# Fitting a helical minibinder to a DUF6933 protein

The starting design is a 63-residue minibinder that lays two helices against a DUF6933 domain-containing protein from Bacillales.

Starting design: SDQERIDEVAREVARAQKKFIGVANDETIDGTKEIVVYLLRRNGIDVDASLDRIEEIIRRELQ

Target: MITISCTKKLFEVSSFIEEQNDESIDELFKWHANIFRLERKNNLIVINNKTRYGFILFGVKKEHFKRFNEIFINSLVENLRAEGVEDSIISKYVSRIDHIKFAKTNDRSVIGSMVDVVKMTEIIVGKFLPIKEMNIVELNKNNNKCPVVKLNIFPNDYMKETLNNYFGPADLKG

Predicted starting complex, target first:
């Protein structure tokens, strides 16, 4: 099971049904999500609670929220593959996703990370590349390689390290 | 120190932007500087005395 902590704005747009957060679930299986406007479209940002690894989905609409499990899993797999995470490890992580629970946001630091990634994306789109010319996977790699000032590790490196420690062979877990 | 952190953030952001964008011009340099300044200020680091140094680091990394 994965829990996604959604902002009020995201609940309003998505029609997700709010449930209680389960404090017993490892933070690696918890994410925060928000919706933001850019180029007159709704766009989604998702950030992992533990690692601050994240990804953006551009141009999300009502029908996408009806199939959110599929969209979330497909984007997560695509971005993790692009980071070089082994398919066996990705499959083990994804095998825990039988139900996505939607809860209230509850972590100001993770919310702050979402705000930062959205701001960086706004600057990039405003200065460099319009969304239609954007390789979304490469944008996500770029955002995950930018430093989180209070962390000593990049989000992409932290996510890879954490996944390998959780699911990797015992002699490689270091 | 704050100055070591400023330099580190400027280099790392510039390296990521170089790999992603691949083009060094006034717009990419300005946008990269805006990101660096945003991230540092967001985390309570005063960059006002280092704005020219940040830009210099970015120009070096993007070229």
């Amino acid at each position: 099971m994965i829990t996604i902590s959604c902002t009020k704005k995201l609940f309003e747009v998505s029609s997700f049904i709010e449930e209680q957060n389960d404090e017993s679930i490892d933070e690696l299986f918890k994410w925060h999500a928000n919706i933001f406007r850019l180029e007159r479209k709704n766009n989604l940002i998702v950030i992992n609670n533990k690692t601050r690894y994240g990804f953006i989905l551009f141009g999300v609409k009502k029908e996408h929220f009806k199939r959110f499990n599929e969209i979330f899993i497909n984007s997560l797999v695509e971005n993790l593959r692009a980071e070089g995470v082994e398919d066996s490890i990705i499959s083990k992580y994804v095998s825990r996703i039988d139900h996505i629970k939607f809860a209230k946001t509850n972590d100001r630091s993770v919310i702050g990370s979402m705000v930062d990634v959205v701001k960086m994306t706004e600057i990039i789109v405003g200065k460099f590349l319009p969304i239609k010319e954007m390789n979304i996977v490469e944008l996500n790699k770029n955002n995950n390689k930018c430093p989180v000032v209070k962390l000593n590790i990049f989000p992409n490196d932290y996510m890879k390290e954490t996944l390998n420690n959780y699911f990797g062979p015992a002699d490689l877990k270091g | 120190s704050d100055q070591e952190r400023i330099d580190e953030v400027a280099r790392e952001v510039a390296r990521a932007q170089k790999k992603f964008i691949g083009v060094a011009n006034d717009e990419t340099i300005d946008g990269t500087k805006e990101i660096v300044v945003y991230l540092l200020r967001r985390n309570g680091i005063d960059v006002d005395a280092s704005l020219d140094r940040i830009e210099e680091i970015i120009r070096r990394e993007l070229q």

Residues numbered above 100 here belong to the target, the rest to the binder. On helix 1, Val9, Glu12 and Val13 rest against the target's Pro147 loop, while Phe20 and Ile21 meet a hydrophobic patch including Ile124, Phe128 and Met134. On helix 2, Ile35 and Leu39 cover Met120, and Tyr38 and Arg42 engage Asp116.

Every structure and every effect on binding is computed, not measured. Each variant is built on the best design so far, the baseline, and compared with it.

## Glu27 to Arg

What does reversing a charge on helix 2 do?

Prediction: Predicted affinity holds steady. Glutamate grazes Lys127 and Phe128, whereas arginine lies against Lys127 and hydrogen-bonds to the backbone of Gly126 and Lys127. These bonds may merely replace bonds to water. Glu27 stays.

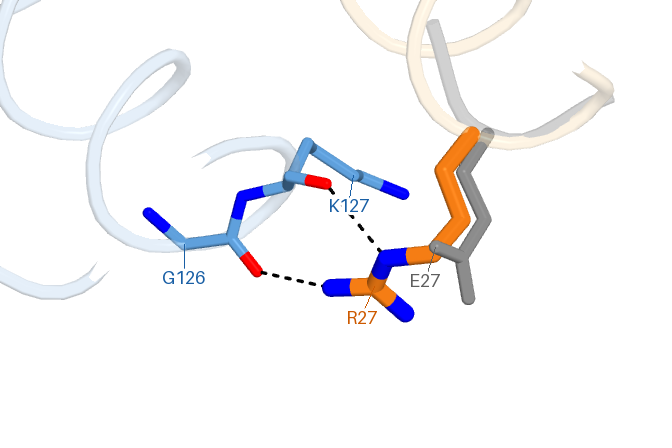
Glu27 to Arg, old side chain gray and new orange, with the target's Gly126 and Lys127 in blue. The close-ups each come from a single predicted structure, whose polar contacts are dashed; a bond that most other predictions lack is treated as absent in the text.

## Gly31 to Trp

What if a helix 2 glycine gains a large aromatic side chain?

Prediction: The variant is a far poorer predicted binder. Glycine skims Ile123, Lys127 and Phe128, and tryptophan presses against the latter two. The helix probably passes too close to accommodate such bulk, and Gly31 is kept.

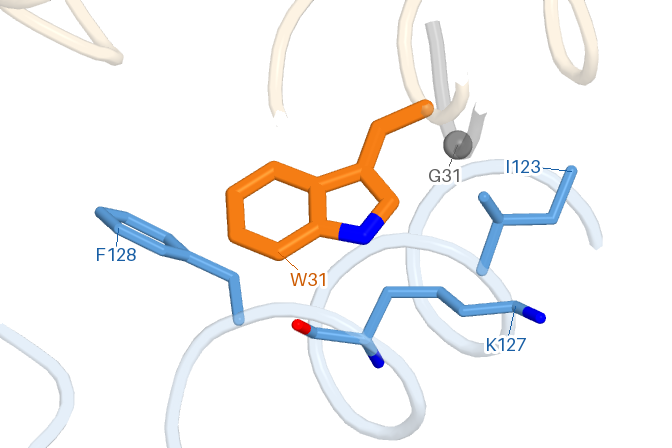
Gly31 to Trp, beside the target's Ile123, Lys127 and Phe128.

## Gln17 to Leu

How does a hydrocarbon compare with an amide on helix 1?

Prediction: Predicted affinity rises. Glutamine's hydrogen bond to Asn142 gives way to leucine's packing against Ile124 and Phe128, while Phe20 leaves Ile124. Burying these hydrophobic target residues apparently outweighs the lost bond. Leu17 enters the baseline.

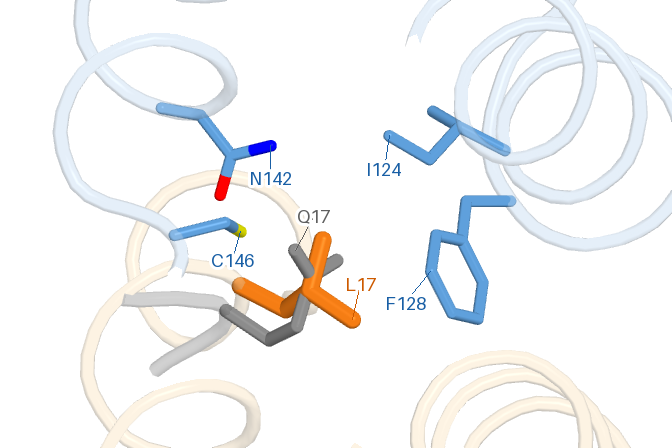
Gln17 to Leu, among the target's Ile124, Phe128, Asn142 and Cys146.

## Thr32 to Met

What does a longer, greasier side chain do on helix 2?

Prediction: The change is predicted to diminish binding. Methionine packs against Phe128, which threonine hardly reaches, and Phe20 gains Phe128 and Leu129. These added contacts do not explain the loss. Thr32 remains.

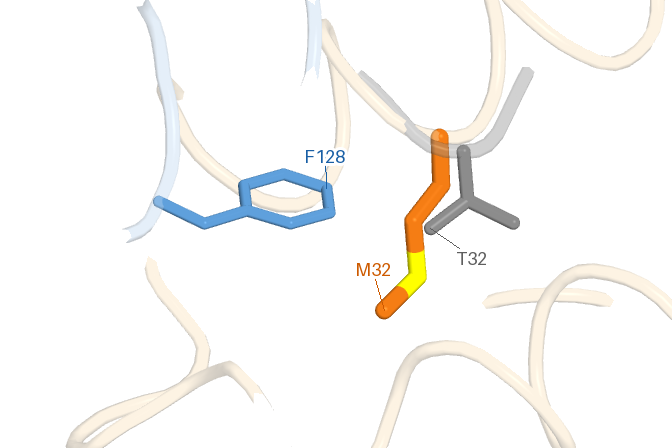
Thr32 to Met, next to the target's Phe128.

## Phe20 to Trp

What comes of enlarging this helix 1 ring?

Prediction: Predicted affinity falls. Tryptophan keeps Glu138, Leu139 and Asn142 but trades Met134 for Ile124. Although Glu34 gains a salt bridge to Lys127 and Leu39 reaches Asp116, the larger ring may fit less comfortably. Phe20 stays.

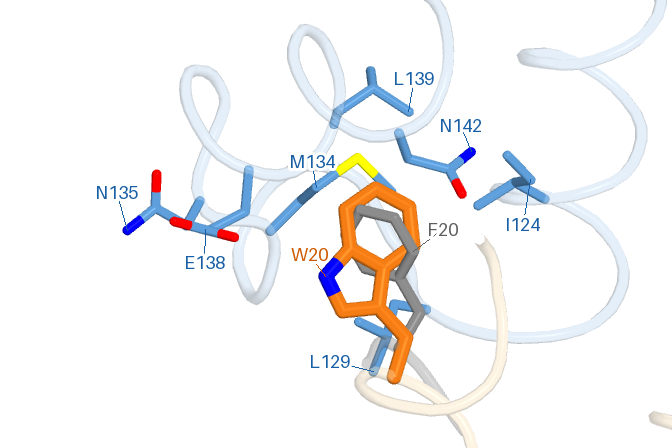
Phe20 to Trp, with target residues including Ile124, Met134, Glu138, Leu139 and Asn142.

## Val13 to Ile, Ala16 to Pro, Arg42 to His

What happens when both helices change together?

Prediction: The combination is predicted to destabilize the complex greatly, leaving no reliable pose, and is dropped. In the baseline, Val13 touches Pro147, Ala16 brushes Asn142 and Cys146, and Arg42 pairs with Asp116. Proline may distort helix 1 and histidine may forfeit the salt bridge, but neither effect is isolated.

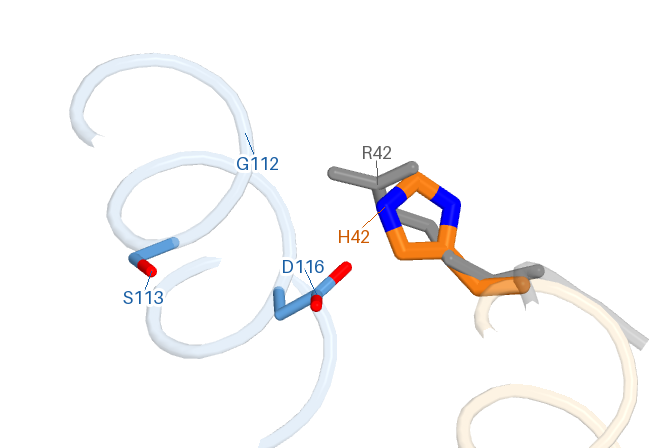
Arg42 to His, near the target's Gly112, Ser113 and Asp116.

## Glu12 to Lys

Does charge matter where helix 1 meets the target's loop?

Prediction: Predicted affinity is essentially unchanged. Both side chains lie against Pro147 and Phe154, suggesting that their carbon stems matter more than their charged tips. Ala16 also gains contact with Lys145, but the baseline stands.

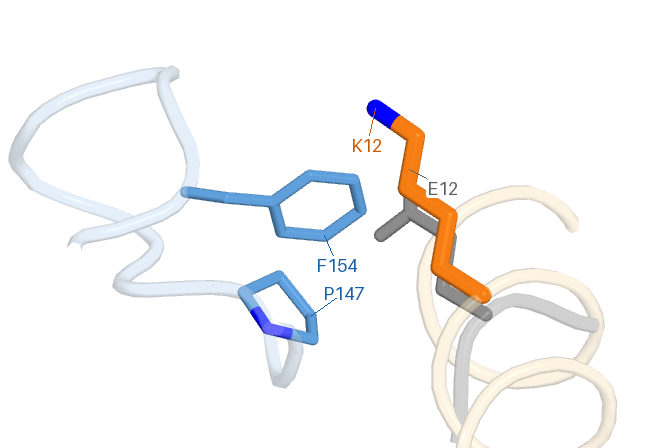
Glu12 to Lys, beside the target's Pro147 and Phe154.

## Arg5 to Tyr, Glu27 to Tyr, Gly31 to Phe

How do new aromatic rings on both helices fare?

Prediction: Predicted affinity falls sharply, and the variant, which cannot be placed with confidence, is discarded. Baseline Arg5 hydrogen-bonds to the Val149 backbone, while Glu27 and Gly31 only graze the target around Lys127. Crowding at position 31 would echo the tryptophan result, though any of the changes could contribute.

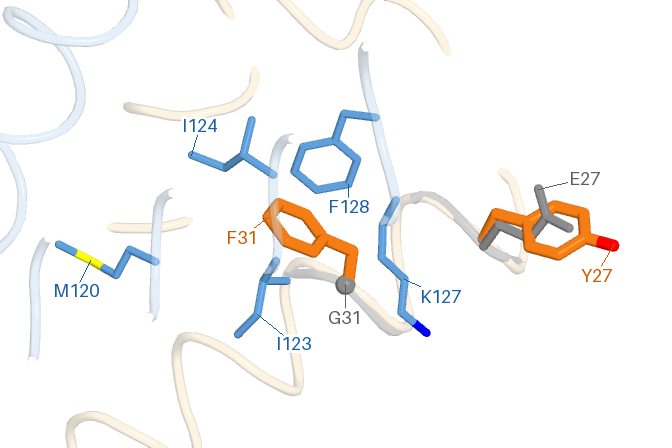
Gly31 to Phe and Glu27 to Tyr, laid onto the baseline's pose near the target's Ile123, Ile124, Lys127 and Phe128.

## Ala16 to Leu, Glu27 to Trp, Glu34 to Gln

What follows from adding bulk and removing two helix 2 charges?

Prediction: This is a poorer predicted binder. Leu16 packs against Lys145 and Cys146, and Trp27 bonds to the Lys127 backbone, both replacing faint contacts. However, Gln34 loosens from Ile123, and Glu12 leaves Pro147 and Phe154. The losses may outweigh the gains, with no single change identifiable as the cause. None is kept.

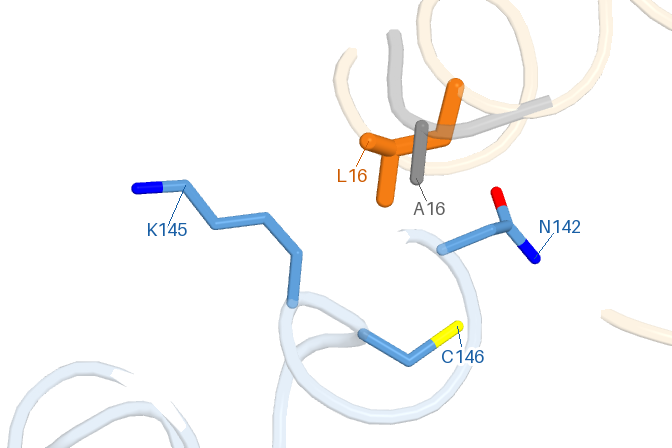
Ala16 to Leu, with the target's Asn142, Lys145 and Cys146.

## Glu12 to Val

What does a short, branched side chain do beside the target's loop?

Prediction: The change is predicted to preserve binding. Valine retains Phe154 but loses Pro147. Val13 also leaves Pro147 and Arg5 leaves Val149, while Glu34 gains a salt bridge to Lys127. These shifts may cancel, or each may matter little. Glu12 stays.

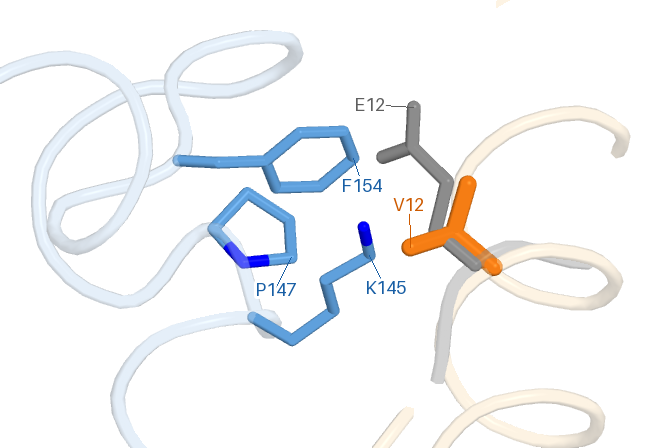
Glu12 to Val, near the target's Lys145, Pro147 and Phe154.

## Glu34 to Asp

What if this helix 2 acid is one carbon shorter?

Prediction: The change is predicted to destabilize the complex. Aspartate forms a salt bridge with Lys127 but gives up glutamate's packing against Ile123. Covering that isoleucine is plausibly worth more than a charge pair competing with water. Glu34 is retained.

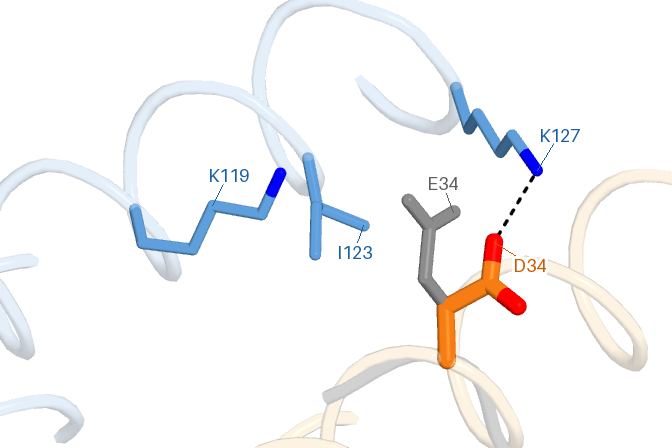
Glu34 to Asp, among the target's Lys119, Ile123 and Lys127.

## Ala16 to Asn

How does a small amide behave at this helix 1 position?

Prediction: Asparagine is predicted to boost binding. Where alanine only brushes Asn142 and Cys146, asparagine hydrogen-bonds to the Lys145 backbone. Phe20 also gains Leu129, and Leu39 gains Cys146. The amide seems to have a suitable reach for anchoring the helix, and Asn16 joins the baseline.

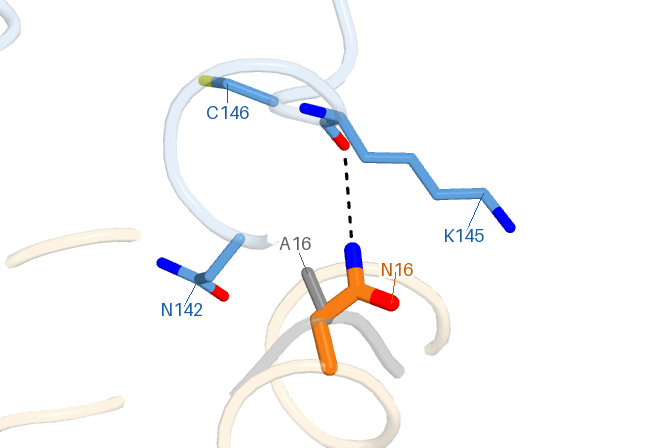
Ala16 to Asn, with the target's Asn142, Lys145 and Cys146.

## Asn16 to Glu, Ile21 to Val, Glu27 to Asp

What do a new helix 1 acid and two shortened side chains bring?

Prediction: Predicted affinity falls. Glu16 touches Lys145 but lacks the backbone hydrogen bond, Val21 still meets Phe128, and Asp27 draws back from Lys127. The missing bond is a plausible cause, though the changes are not separated. The baseline stands.

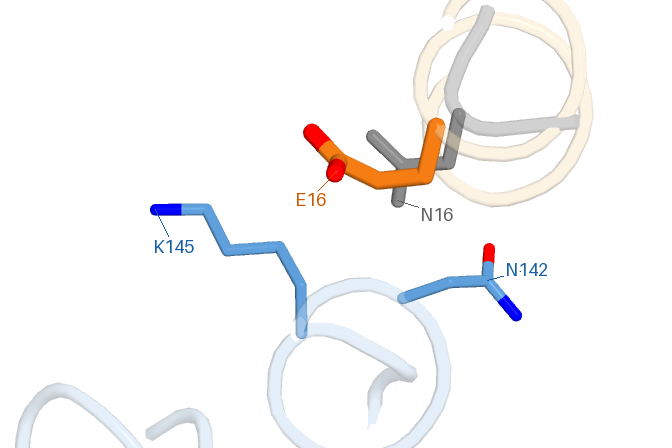
Asn16 to Glu, beside the target's Asn142 and Lys145.

## Glu27 to Arg, on the current baseline

How does this helix 2 charge reversal fare with Asn16 and Leu17 present?

Prediction: The variant is about as good a predicted binder. Arginine keeps glutamate's contact with Lys127 and again bonds to the backbone of Gly126 and Lys127, apparently for little net return. It is not adopted here.

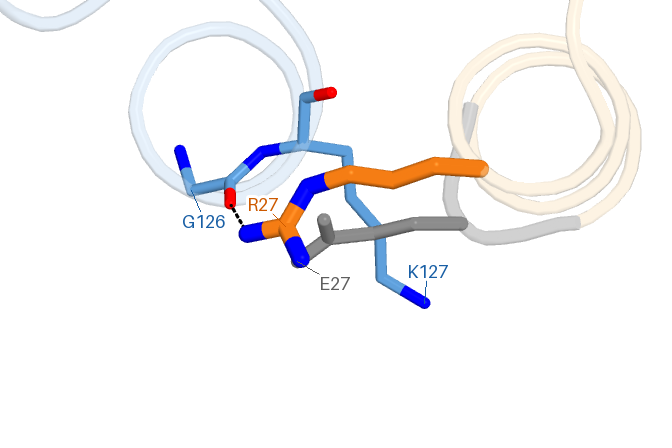
Glu27 to Arg, next to the target's Gly126 and Lys127.

## Tyr38 to Lys, Leu39 to Lys, Arg42 to Ile

What if charged and hydrophobic groups are rearranged along helix 2?

Prediction: These changes are predicted to diminish binding severely, and no trustworthy pose emerges. They remove the groups that give Asp116 a hydrogen bond (Tyr38) and a salt bridge (Arg42), and put charge where Leu39 meets Met120 and Cys146. Any of this could be responsible, and all three original residues stay.

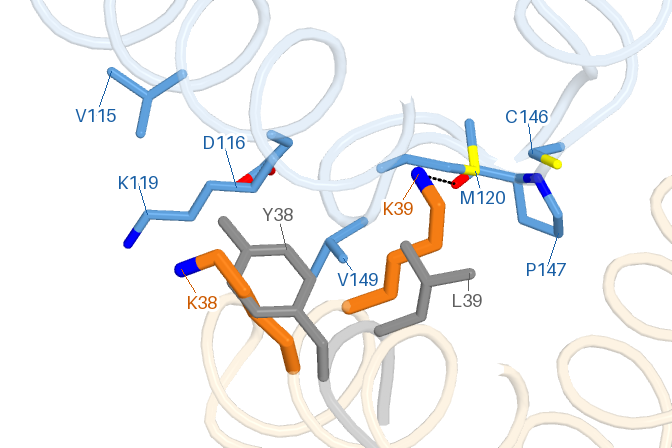
Tyr38 to Lys and Leu39 to Lys, with target residues including Asp116, Lys119, Met120 and Cys146.

## Glu12 to Gln

What does neutralizing this helix 1 acid do?

Prediction: Predicted affinity stays level. The side chain's contact moves from Pro147 to Phe154, consistent with a tolerant position, as lysine and valine also suggest. The baseline is unchanged.

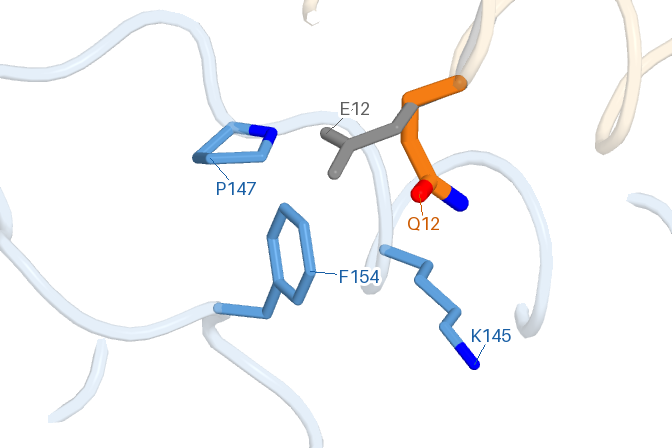
Glu12 to Gln, near the target's Lys145, Pro147 and Phe154.

## Glu12 to Gln, Ile21 to Tyr, Glu27 to Arg

What happens when two familiar changes accompany a new ring on helix 1?

Prediction: The variant is a better predicted binder. Isoleucine touches only Phe128, whereas tyrosine also spans Ile124, Leu129, Met134 and Asn142. Phe20 gives up Leu129, Met134 and Leu139 and gains Lys141. Gln12 again moves to Phe154, and Arg27 bonds to the Gly126 backbone. Since those two changes are each neutral alone, tyrosine's broad coverage probably drives the gain, although cooperation is possible. All three are carried forward.

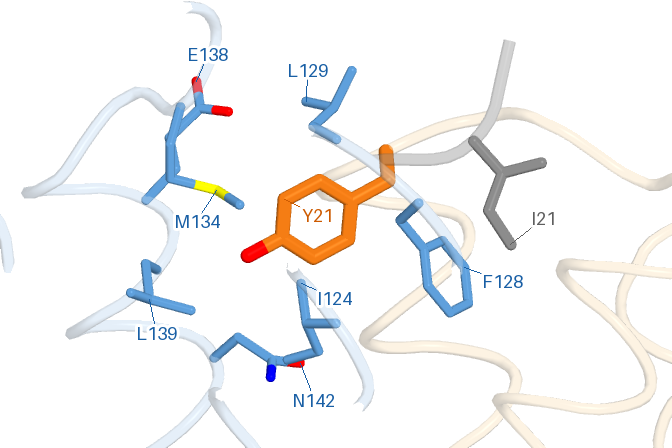
Ile21 to Tyr, with target residues including Ile124, Phe128, Leu129, Met134 and Asn142.

## Arg5 to Asn, Glu34 to Lys, Tyr38 to Glu

What comes of redistributing charge across both helices?

Prediction: Predicted affinity falls steeply, and the variant finds no dependable placement. In the baseline, Arg5 rests on Val149, Glu34 meets Ile123, and Tyr38 lies against Lys119 while hydrogen-bonding to Asp116. Glu38 could repel Asp116, and Lys34 could repel nearby Lys127, but the effects of the three changes cannot be told apart. None is adopted.

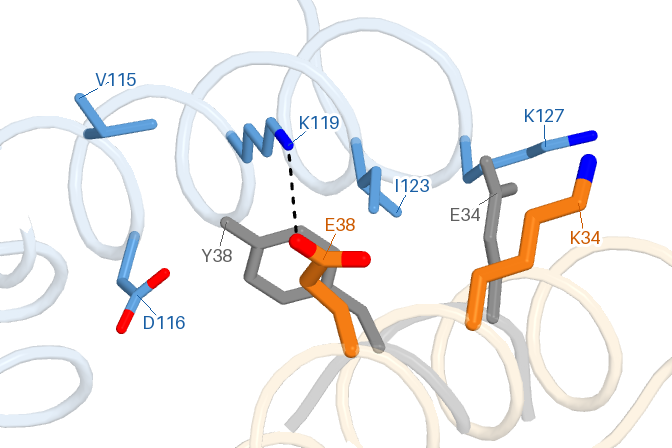
Tyr38 to Glu and Glu34 to Lys, with the target's Val115, Asp116, Lys119, Ile123 and Lys127.

## What this target wants from a binder

The best design carries Gln12, Asn16, Leu17, Tyr21 and Arg27. It is a far better predicted binder than the start, with a confidently modelled interface.

Final design: SDQERIDEVARQVARNLKKFYGVANDRTIDGTKEIVVYLLRRNGIDVDASLDRIEEIIRRELQ

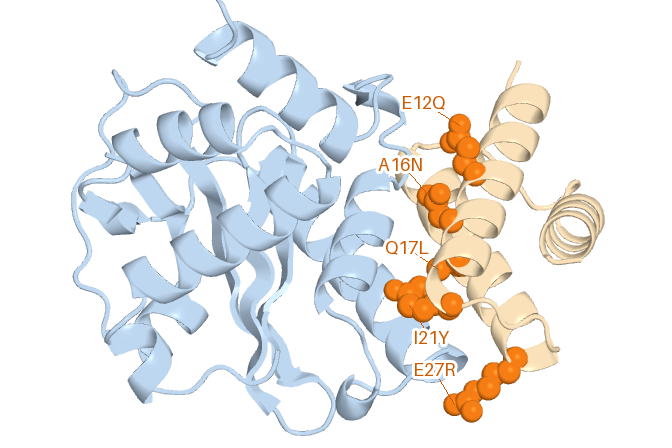
The whole final complex, target pale blue and binder pale orange, with side chains that differ from the start as orange spheres.

On helix 1, the predictions favor covering the target's patch around Ile124 and Phe128 with leucine at 17 and, probably, tyrosine at 21. They prefer phenylalanine to tryptophan at 20, and a short amide at 16 that reaches the Lys145 backbone.

On helix 2, they favor glycine at 31, threonine over methionine at 32, and glutamate at 34, long enough to meet Ile123. They also support keeping hydrophobic Leu39 against Met120, and Tyr38 and Arg42 as polar partners for Asp116, though that evidence comes only from combined changes.

Positions 12 and 27 tolerate either charge. The predictions argue against bulk at 31 and, less directly, against proline at 16 or charge at 38 or 39. An extra hydrogen bond or salt bridge does not by itself ensure higher predicted affinity, especially when it costs hydrophobic packing.